Interviewer: This site on a BLUF domain-containing protein from Pseudomonadota asks a binder to cover nonpolar patches on both strands and helices, while accommodating the positive charges beside them.

The target sequence is: MRQLVYISSVRKPAEVDPAVILAQSRRNNARARVTGLLFFDGKRFLQALEGDDATVDATFARIQADGRHHALVVLSNRSIEQREFGEWAMAYQAPGEDGGDPLERIGRLTANADPAVRATFAGFAKVRRAA

The starting binder, a 65-residue miniprotein, is: SDEKREALEIAIKVISQFSPGLSPEEKEKLIRKVQKKFEHLDLEDAIKFLLKLIDKLLDEADRQQ

Co-folded model of the target and the binder:
């Protein structure tokens, strides 16, 4: 089982609809048996992907080729014995609004993840909130 | 720890890759500053520092696209 964590920027923030990202990613990841978490705040992506090695490689290759992503940084890419996320989920922070606390949602969704992964998601959500 | 060393390696990589406005001397100075900072951080604080650094550098890269 493989887990990959990366940060990227959306290339054209004004052209991105989070509902479209959610619908496409949920469908694709469920079909591919990918679990994880995507944090998106209108400008930055932070994602953990879990699945078979071949599945994670194929999913990540699609992400790297996706015209919506740029400036991609891999934070970790490791073997895991079992999934740390129950399903693939999205945490979206609307710019200029607090329609729900993404830190609380991130906390729940990462509760069973490795401490470094929990710190990464909570830390990045805090960094983005202060920006 | 191994995780803190890996975080530092990522920090050096992102400075090298995502700071086109800096001269080689300015990049080296920034790298030394980050290395010195990491000496005093535990893993969780090192991760937070890395994430803030990445966000800042990507923000600069975003302005140039």
């Amino acid at each position: 089982m493989r887990q990959l964590v990366y940060i990227s920027s959306v290339r054209k923030p004004a052209e991105v609809d989070p509902a479209v990202i959610l619908a496409q990613s949920r469908r694709n990841n469920a079909r591919a048996r990918v679990t994880g978490l995507l944090f998106f705040d209108g400008k930055r992506f932070l994602q953990a992907l879990e699945g078979d090695d071949a599945t994670v490689d194929a999913t990540f290759a699609r992400i790297q080729a996706d015209g919506r992503h740029h400036a991609l940084v891999v934070l970790s890419n490791r073997s895991i014995e079992q999934r740390e996320f129950g399903e693939w989920a999205m945490a979206y922070q609307a710019p200029g609004e607090d329609g729900g606390d993404p830190l609380e949602r991130i906390g729940r969704l990462t509760a069973n993840a490795d401490p470094a992964v929990r710190a990464t998601f909570a830390g990045f959500a805090k960094v983005r909130r202060a920006a | 720890s191994d995780e803190k060393r890996e975080a530092l390696e990522i920090a050096i990589k992102v400075i090298s890759q995502f700071s086109p406005g800096l001269s080689p001397e300015e990049k080296e100075k920034l790298i030394r500053k980050v290395q010195k900072k990491f000496e005093h951080l535990d893993l969780e604080d090192a991760i937070k520092f890395l994430l803030k650094l990445i966000d800042k550098l990507l923000d600069e890269a975003d302005r140039q696209q």

Designer: All structures and binding effects here are model predictions, with no assay behind them. The binder's first helix lies against the target's strand residues A71, V73 and L75. Its third helix runs from target A116 past F124 to K43, R44 and H70. Each step makes replacements in the working design, the best binder so far.

Interviewer: True or false: F to Y at position 18, S to G at 19, D to S at 55 and D to E at 62 together strengthen binding.

Designer: False; predicted binding gets far weaker, so we keep the starting design. Binder D55 forms salt bridges with target R44 and R128, whereas S55 only hydrogen-bonds to R44. Binder E62 keeps the hydrogen bond to target S9 but loses K43, R44 and H70. Losing those charge pairs probably matters, though no replacement is isolated.

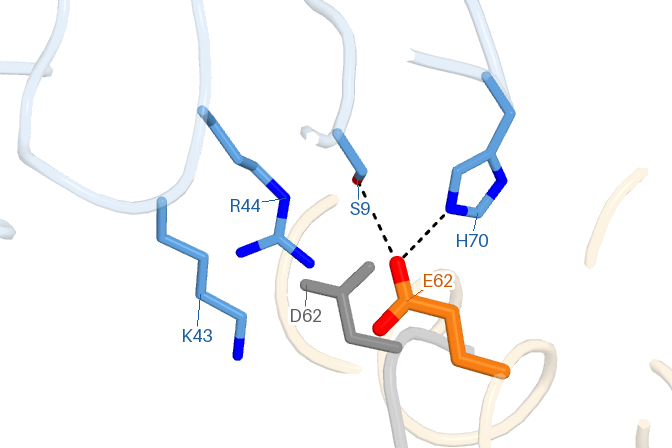
Binder D to E at position 62 near target S9, K43, R44 and H70, with the old side chain gray, the new one orange and target residues blue. Only one of the repeated predictions is pictured each time, with dashes for its possible hydrogen bonds; the text counts only contacts that most of the models share.

Interviewer: If we make I to V at position 10 and F to Y at 18, do we lose affinity?

Designer: No, we are predicted to gain it, and both enter the working design. In the first helix, the smaller V10 still meets target L75, while Y18 keeps target A71 but leaves V73. Binder E3 and L43 now reach target A116. The binder may settle more snugly, but neither replacement can claim the credit alone.

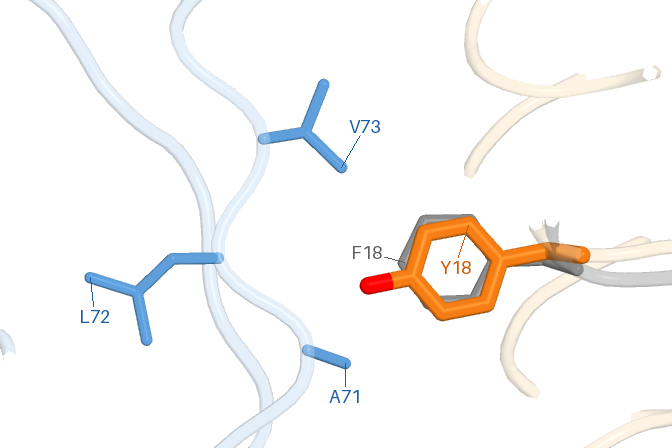
Binder F to Y at position 18, with target A71, L72 and V73.

Interviewer: Rate L to Y at position 50: helps, hurts, or neutral?

Designer: It hurts in the model, so L50 stays. This third-helix leucine only grazes target L75, and tyrosine merely brushes L75 and T120. Such faint contacts don't explain the loss.

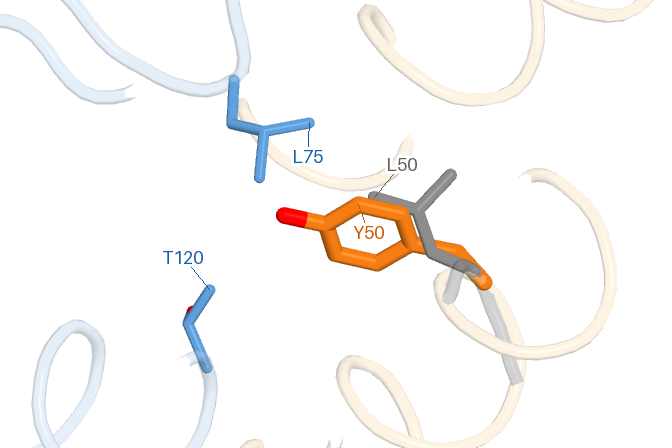
Binder L to Y at position 50, with target L75 and T120.

Interviewer: Does A to Y at position 61 cost us anything in binding?

Designer: No, it gains predicted binding and joins the working design. Alanine, near the end of the third helix, has no lasting contact with the target. Tyrosine reaches target H70, and laying a broad ring against that histidine plausibly accounts for the gain.

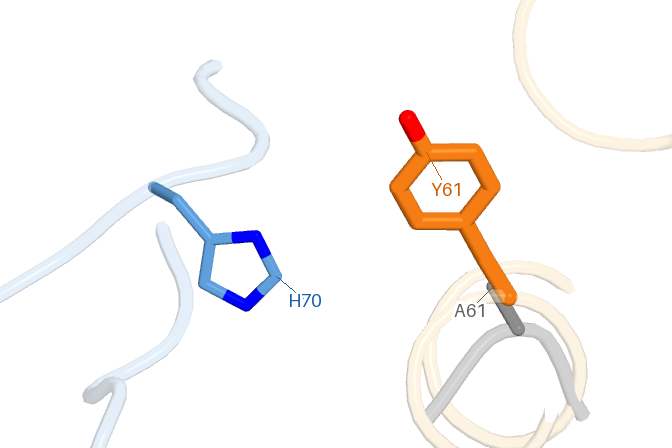
Binder A to Y at position 61, with target H70.

Interviewer: True or false: L to F at position 58 strengthens binding.

Designer: False; computed binding is essentially unchanged, and the working design stands. Leucine in this third-helix position touches target R44, while phenylalanine also spreads over I7, S8, S9, A71, L72 and V73. Other contacts shuffle: binder D62 pairs with target K43 in place of D59, and loses its hydrogen bond to H70. Gains and losses may cancel.

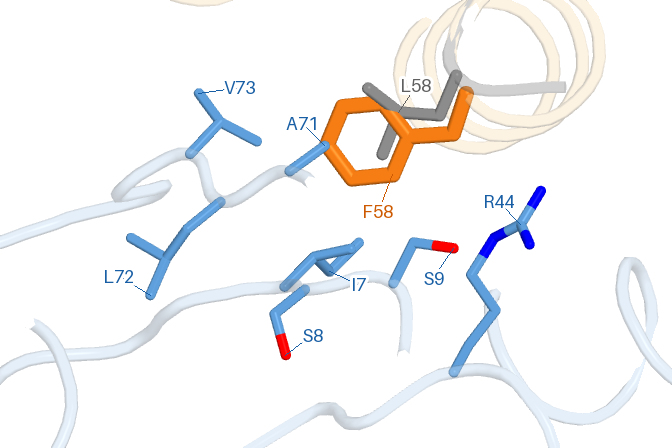
Binder L to F at position 58, with target I7, S9, R44 and V73.

Interviewer: If we make E to R at position 6 along with L to F at 58, do we lose affinity?

Designer: No, predicted affinity is kept, but with no clear gain neither is adopted. Binder F58 covers the same strand patch as before. Position 6, in the first helix, makes no stable target contact with either charge, which may be why the reversal adds nothing.

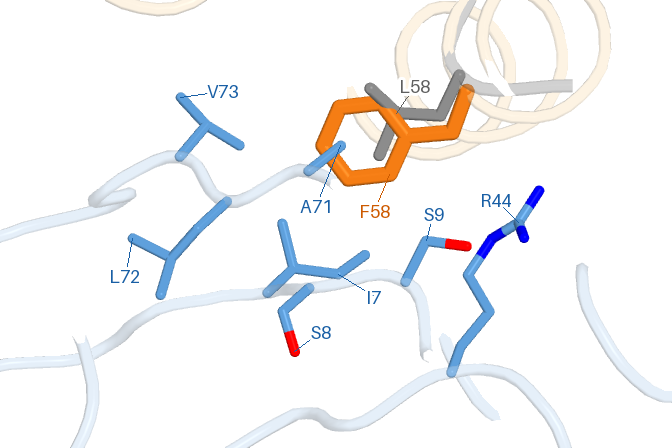
Binder L to F at position 58, with target S8, R44, A71 and L72.

Interviewer: Rate this set: S to A at position 19, K to Y at 48, L to F at 58 and D to A at 62.

Designer: It helps, by the prediction, and the whole set is carried forward. Binder K48 only skims target V127, whereas Y48 rests against G123 and V127; a flat ring suits the exposed backbone at a glycine. Binder F58 again covers the strands, and position 19 stays out of contact. Binder A62 gives up a salt bridge to target R44 and a hydrogen bond to H70, so those seem dispensable here. Since F58 alone is neutral, the gain presumably needs at least one of its companions.

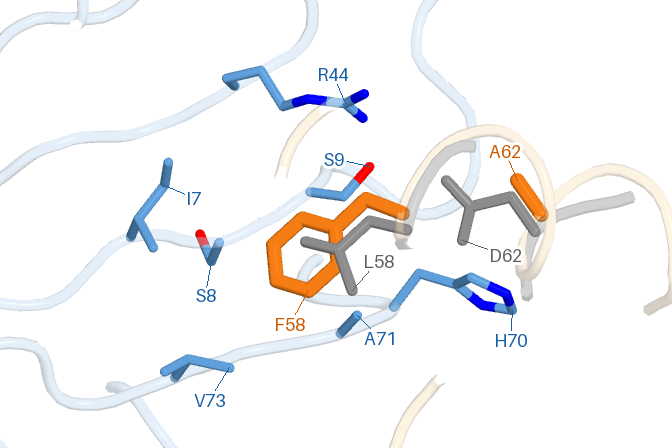
Binder L to F at position 58 and D to A at 62, with target I7, R44, H70 and V73.

Interviewer: Does L to R at position 51 cost us anything?

Designer: Yes, a great deal of predicted binding is lost, and L51 stays. Leucine sits midway along the third helix, against target T120, G123 and F124. With arginine the model cannot place the binder reliably, so there are no new contacts to read. A long, charged side chain probably fits poorly in this largely nonpolar spot.

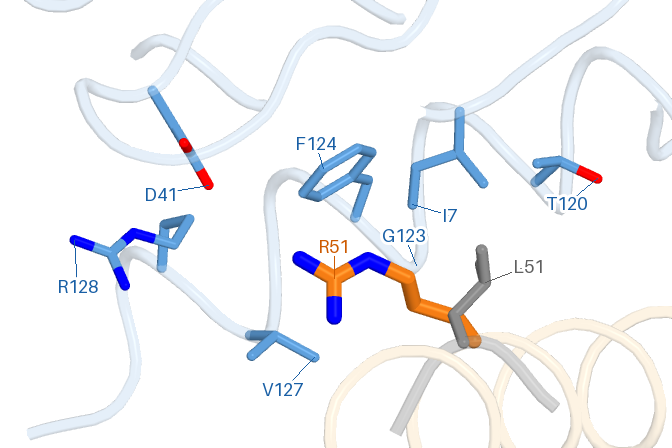
Binder L to R at position 51, with target T120, G123 and F124.

Interviewer: True or false: D to Y at position 55 strengthens binding.

Designer: False; modelled binding gets weaker, so we keep D55. Tyrosine lies against target I7, R44, F124 and V127, but gives up the salt bridges to R44 and R128 and a backbone hydrogen bond with R44. Binder V14 and Y18 also slip off target V73. Extra nonpolar contact apparently cannot replace a carboxylate between arginines.

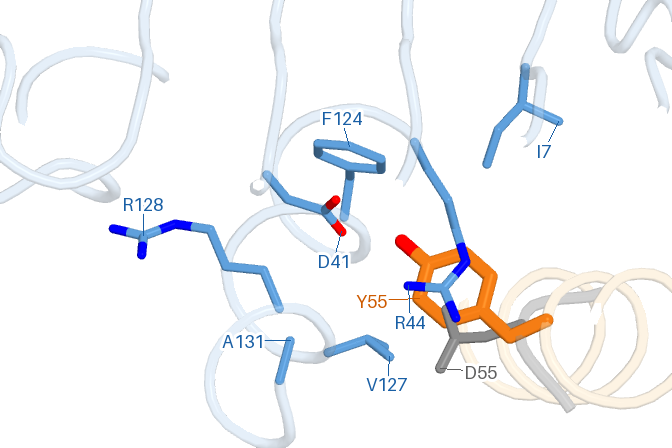
Binder D to Y at position 55, with target R44, F124, V127 and R128.

Interviewer: If we make Y to F at position 48, do we lose affinity?

Designer: No, affinity is expected to hold, and Y48 remains. Phenylalanine keeps target G123 and V127 and adds K126, while binder L51 loses touch with target F124. The tyrosine hydroxyl seems to contribute little.

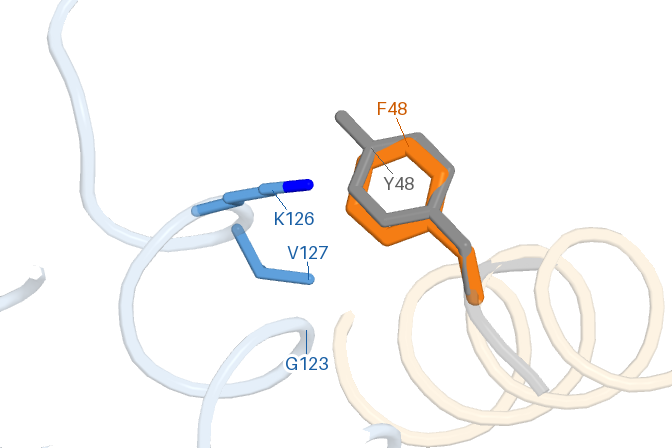
Binder Y to F at position 48, with target G123, K126 and V127.

Interviewer: Rate K to E at position 52.

Designer: Neutral in the model, so K52 stays. This third-helix lysine leans on target V127, and glutamate only grazes it. Neither forms a salt bridge with the target, which may explain the indifference to charge.

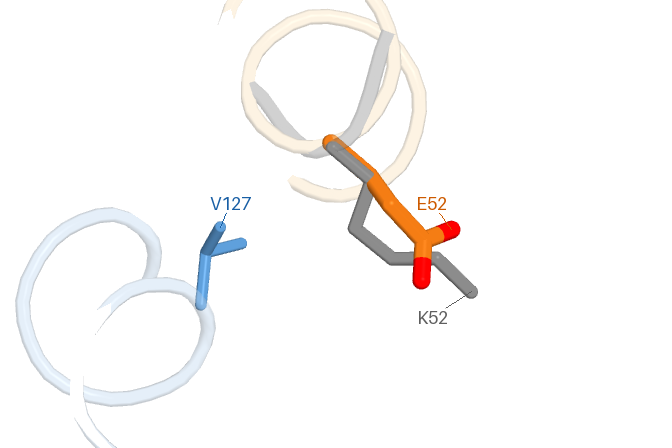
Binder K to E at position 52, with target V127.

Interviewer: Do E to K at position 3 and F to Y at 58 cost us anything?

Designer: No cost; predicted binding holds, and the working design is unchanged. Binder E3 sits near the like charge of target D114; K3 pairs with D114 but approaches the positive R78. Binder Y58 keeps much of the strand patch and hydrogen-bonds to the backbone of target I7 and A71, while binder Y18 loses its bond to the backbone of target L72. Each looks like a trade, though their effects aren't separated.

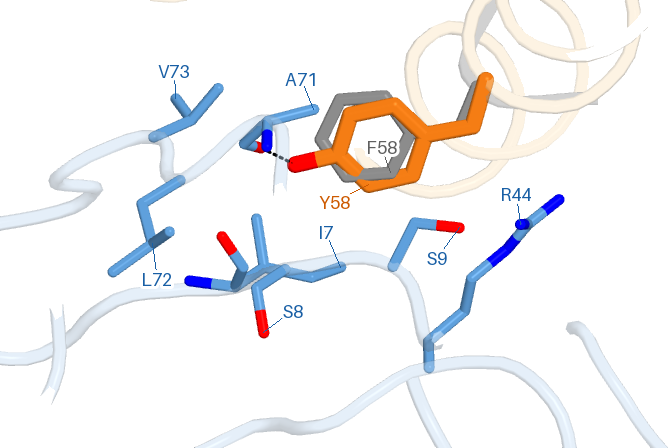
Binder F to Y at position 58, with target I7, R44, A71 and L72.

Interviewer: True or false: Y to W at position 48, L to K at 51, I to L at 54 and A to N at 62 strengthen binding.

Designer: False; computed binding is far weaker, and none is kept. The binder shifts. Its K51 leaves target T120 and G123, pairing with D41 but coming close to the positive R44. Binder W48 swaps target V127 for K126, and binder D55 loses its bridge to target R128. The contacts at 54 and 62 are much the same. Given the arginine result, I suspect the charge at 51, but the others could contribute.

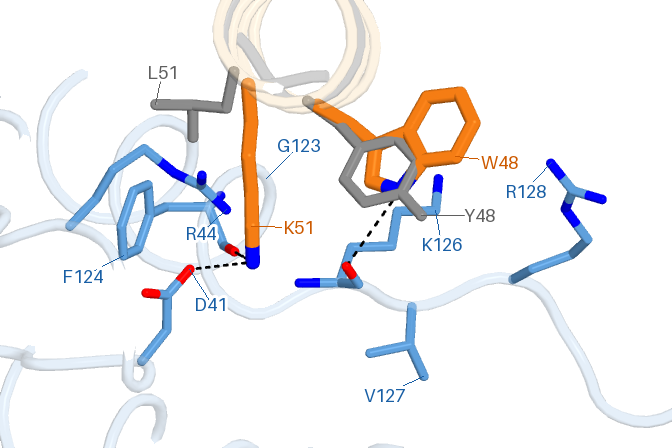
Binder L to K at position 51 and Y to W at 48, with target D41, R44, F124 and K126, the old binder laid onto the new pose.

Interviewer: If we make V to Y at position 10, L to I at 43, E to L at 44 and Y to I at 61, do we lose affinity?

Designer: Yes, predicted affinity falls sharply, and all are dropped. In the working design, V10 meets target L75, L43 meets target A116, Y61 covers target H70 and A71, and E44 is peripheral. The variant has no trustworthy placement. Crowding at 10 or losing the ring at 61 could be responsible, but that is conjecture.

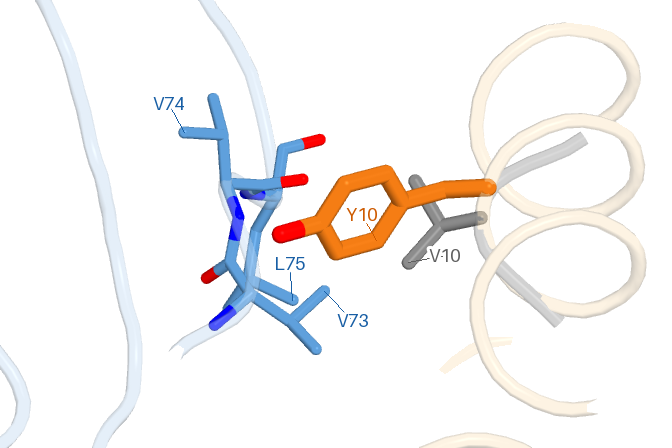
Binder V to Y at position 10, with target V73, V74 and L75, the variant laid onto the earlier design's pose.

Interviewer: Rate I to S at position 47 with Q to L at 65.

Designer: The pair is predicted to hurt, so neither is kept. Binder I47 spans A116, A119 and T120 on the target's helix, while the small, polar serine reaches only A119. The binder's terminal residue touches target H70 either way, though Y61 loses that contact. Lost nonpolar cover at 47 seems the likelier cause.

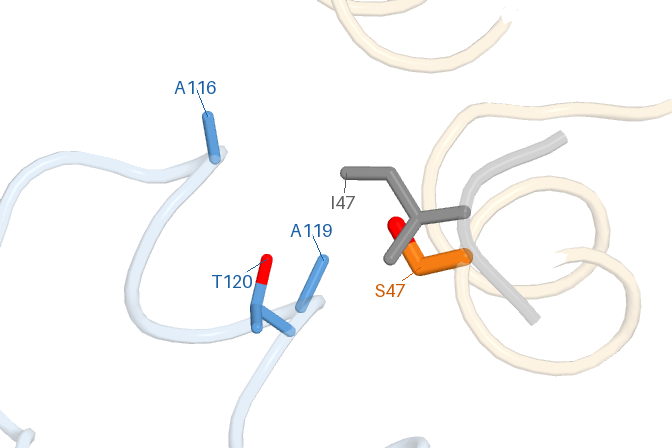
Binder I to S at position 47, with target A116, A119 and T120.

Interviewer: Do Y to R at position 18, Y to N at 48, L to I at 51 and F to L at 58 cost us anything?

Designer: Yes, modelled binding drops steeply, and the working design stands. Binder R18 keeps the bond to target L72's backbone but loses V73. Binder N48 only brushes the target's helix, and L58 retreats to target R44, while I51 keeps leucine's contacts. Removing several rings together probably strips too much cover, though none can be singled out.

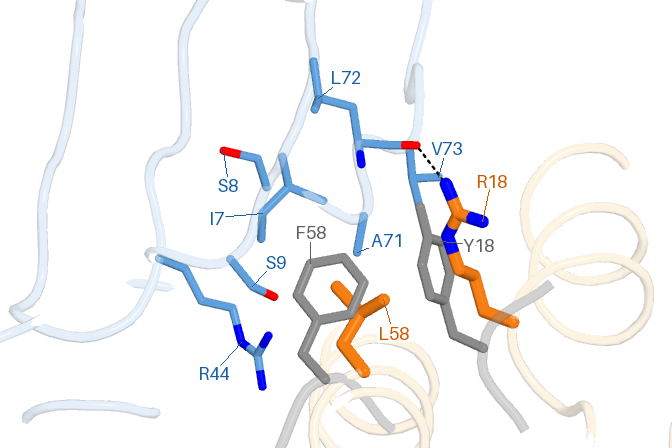
Binder F to L at position 58 and Y to R at 18, with target I7, R44, L72 and V73.

Interviewer: Which design comes out best overall?

Designer: The one from the seventh step, carrying V10, Y18, A19, Y48, F58, Y61 and A62. It is predicted to bind far better than the start, with a confidently modelled interface.

Its sequence is: SDEKREALEVAIKVISQYAPGLSPEEKEKLIRKVQKKFEHLDLEDAIYFLLKLIDKLFDEYARQQ

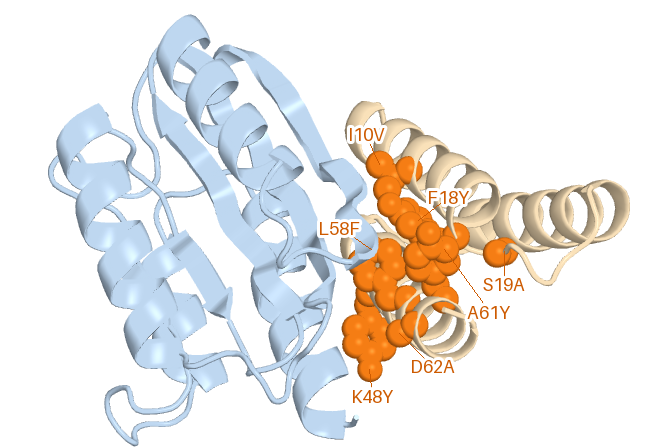
The final complex, with the target pale blue, the binder pale orange and side chains that differ from the start as orange spheres.

Interviewer: What does this target want from a binder?

Designer: The predictions favor nonpolar side chains along the target's helix, leucine at binder position 51 and probably isoleucine at 47, with aspartate at 55 between target R44 and R128. Over the strands, the favored design puts valines at 10 and 14 and rings at 18 and 58, although the ring at 58 gains nothing alone. Tyrosine at 61 is favored against target H70, and either tyrosine or phenylalanine suits 48. Charge at 6 and 52 appears to matter little. The predictions argue against a positive charge at 51, tyrosine at 50, losing the carboxylate at 55, and stripping away the aromatic cover.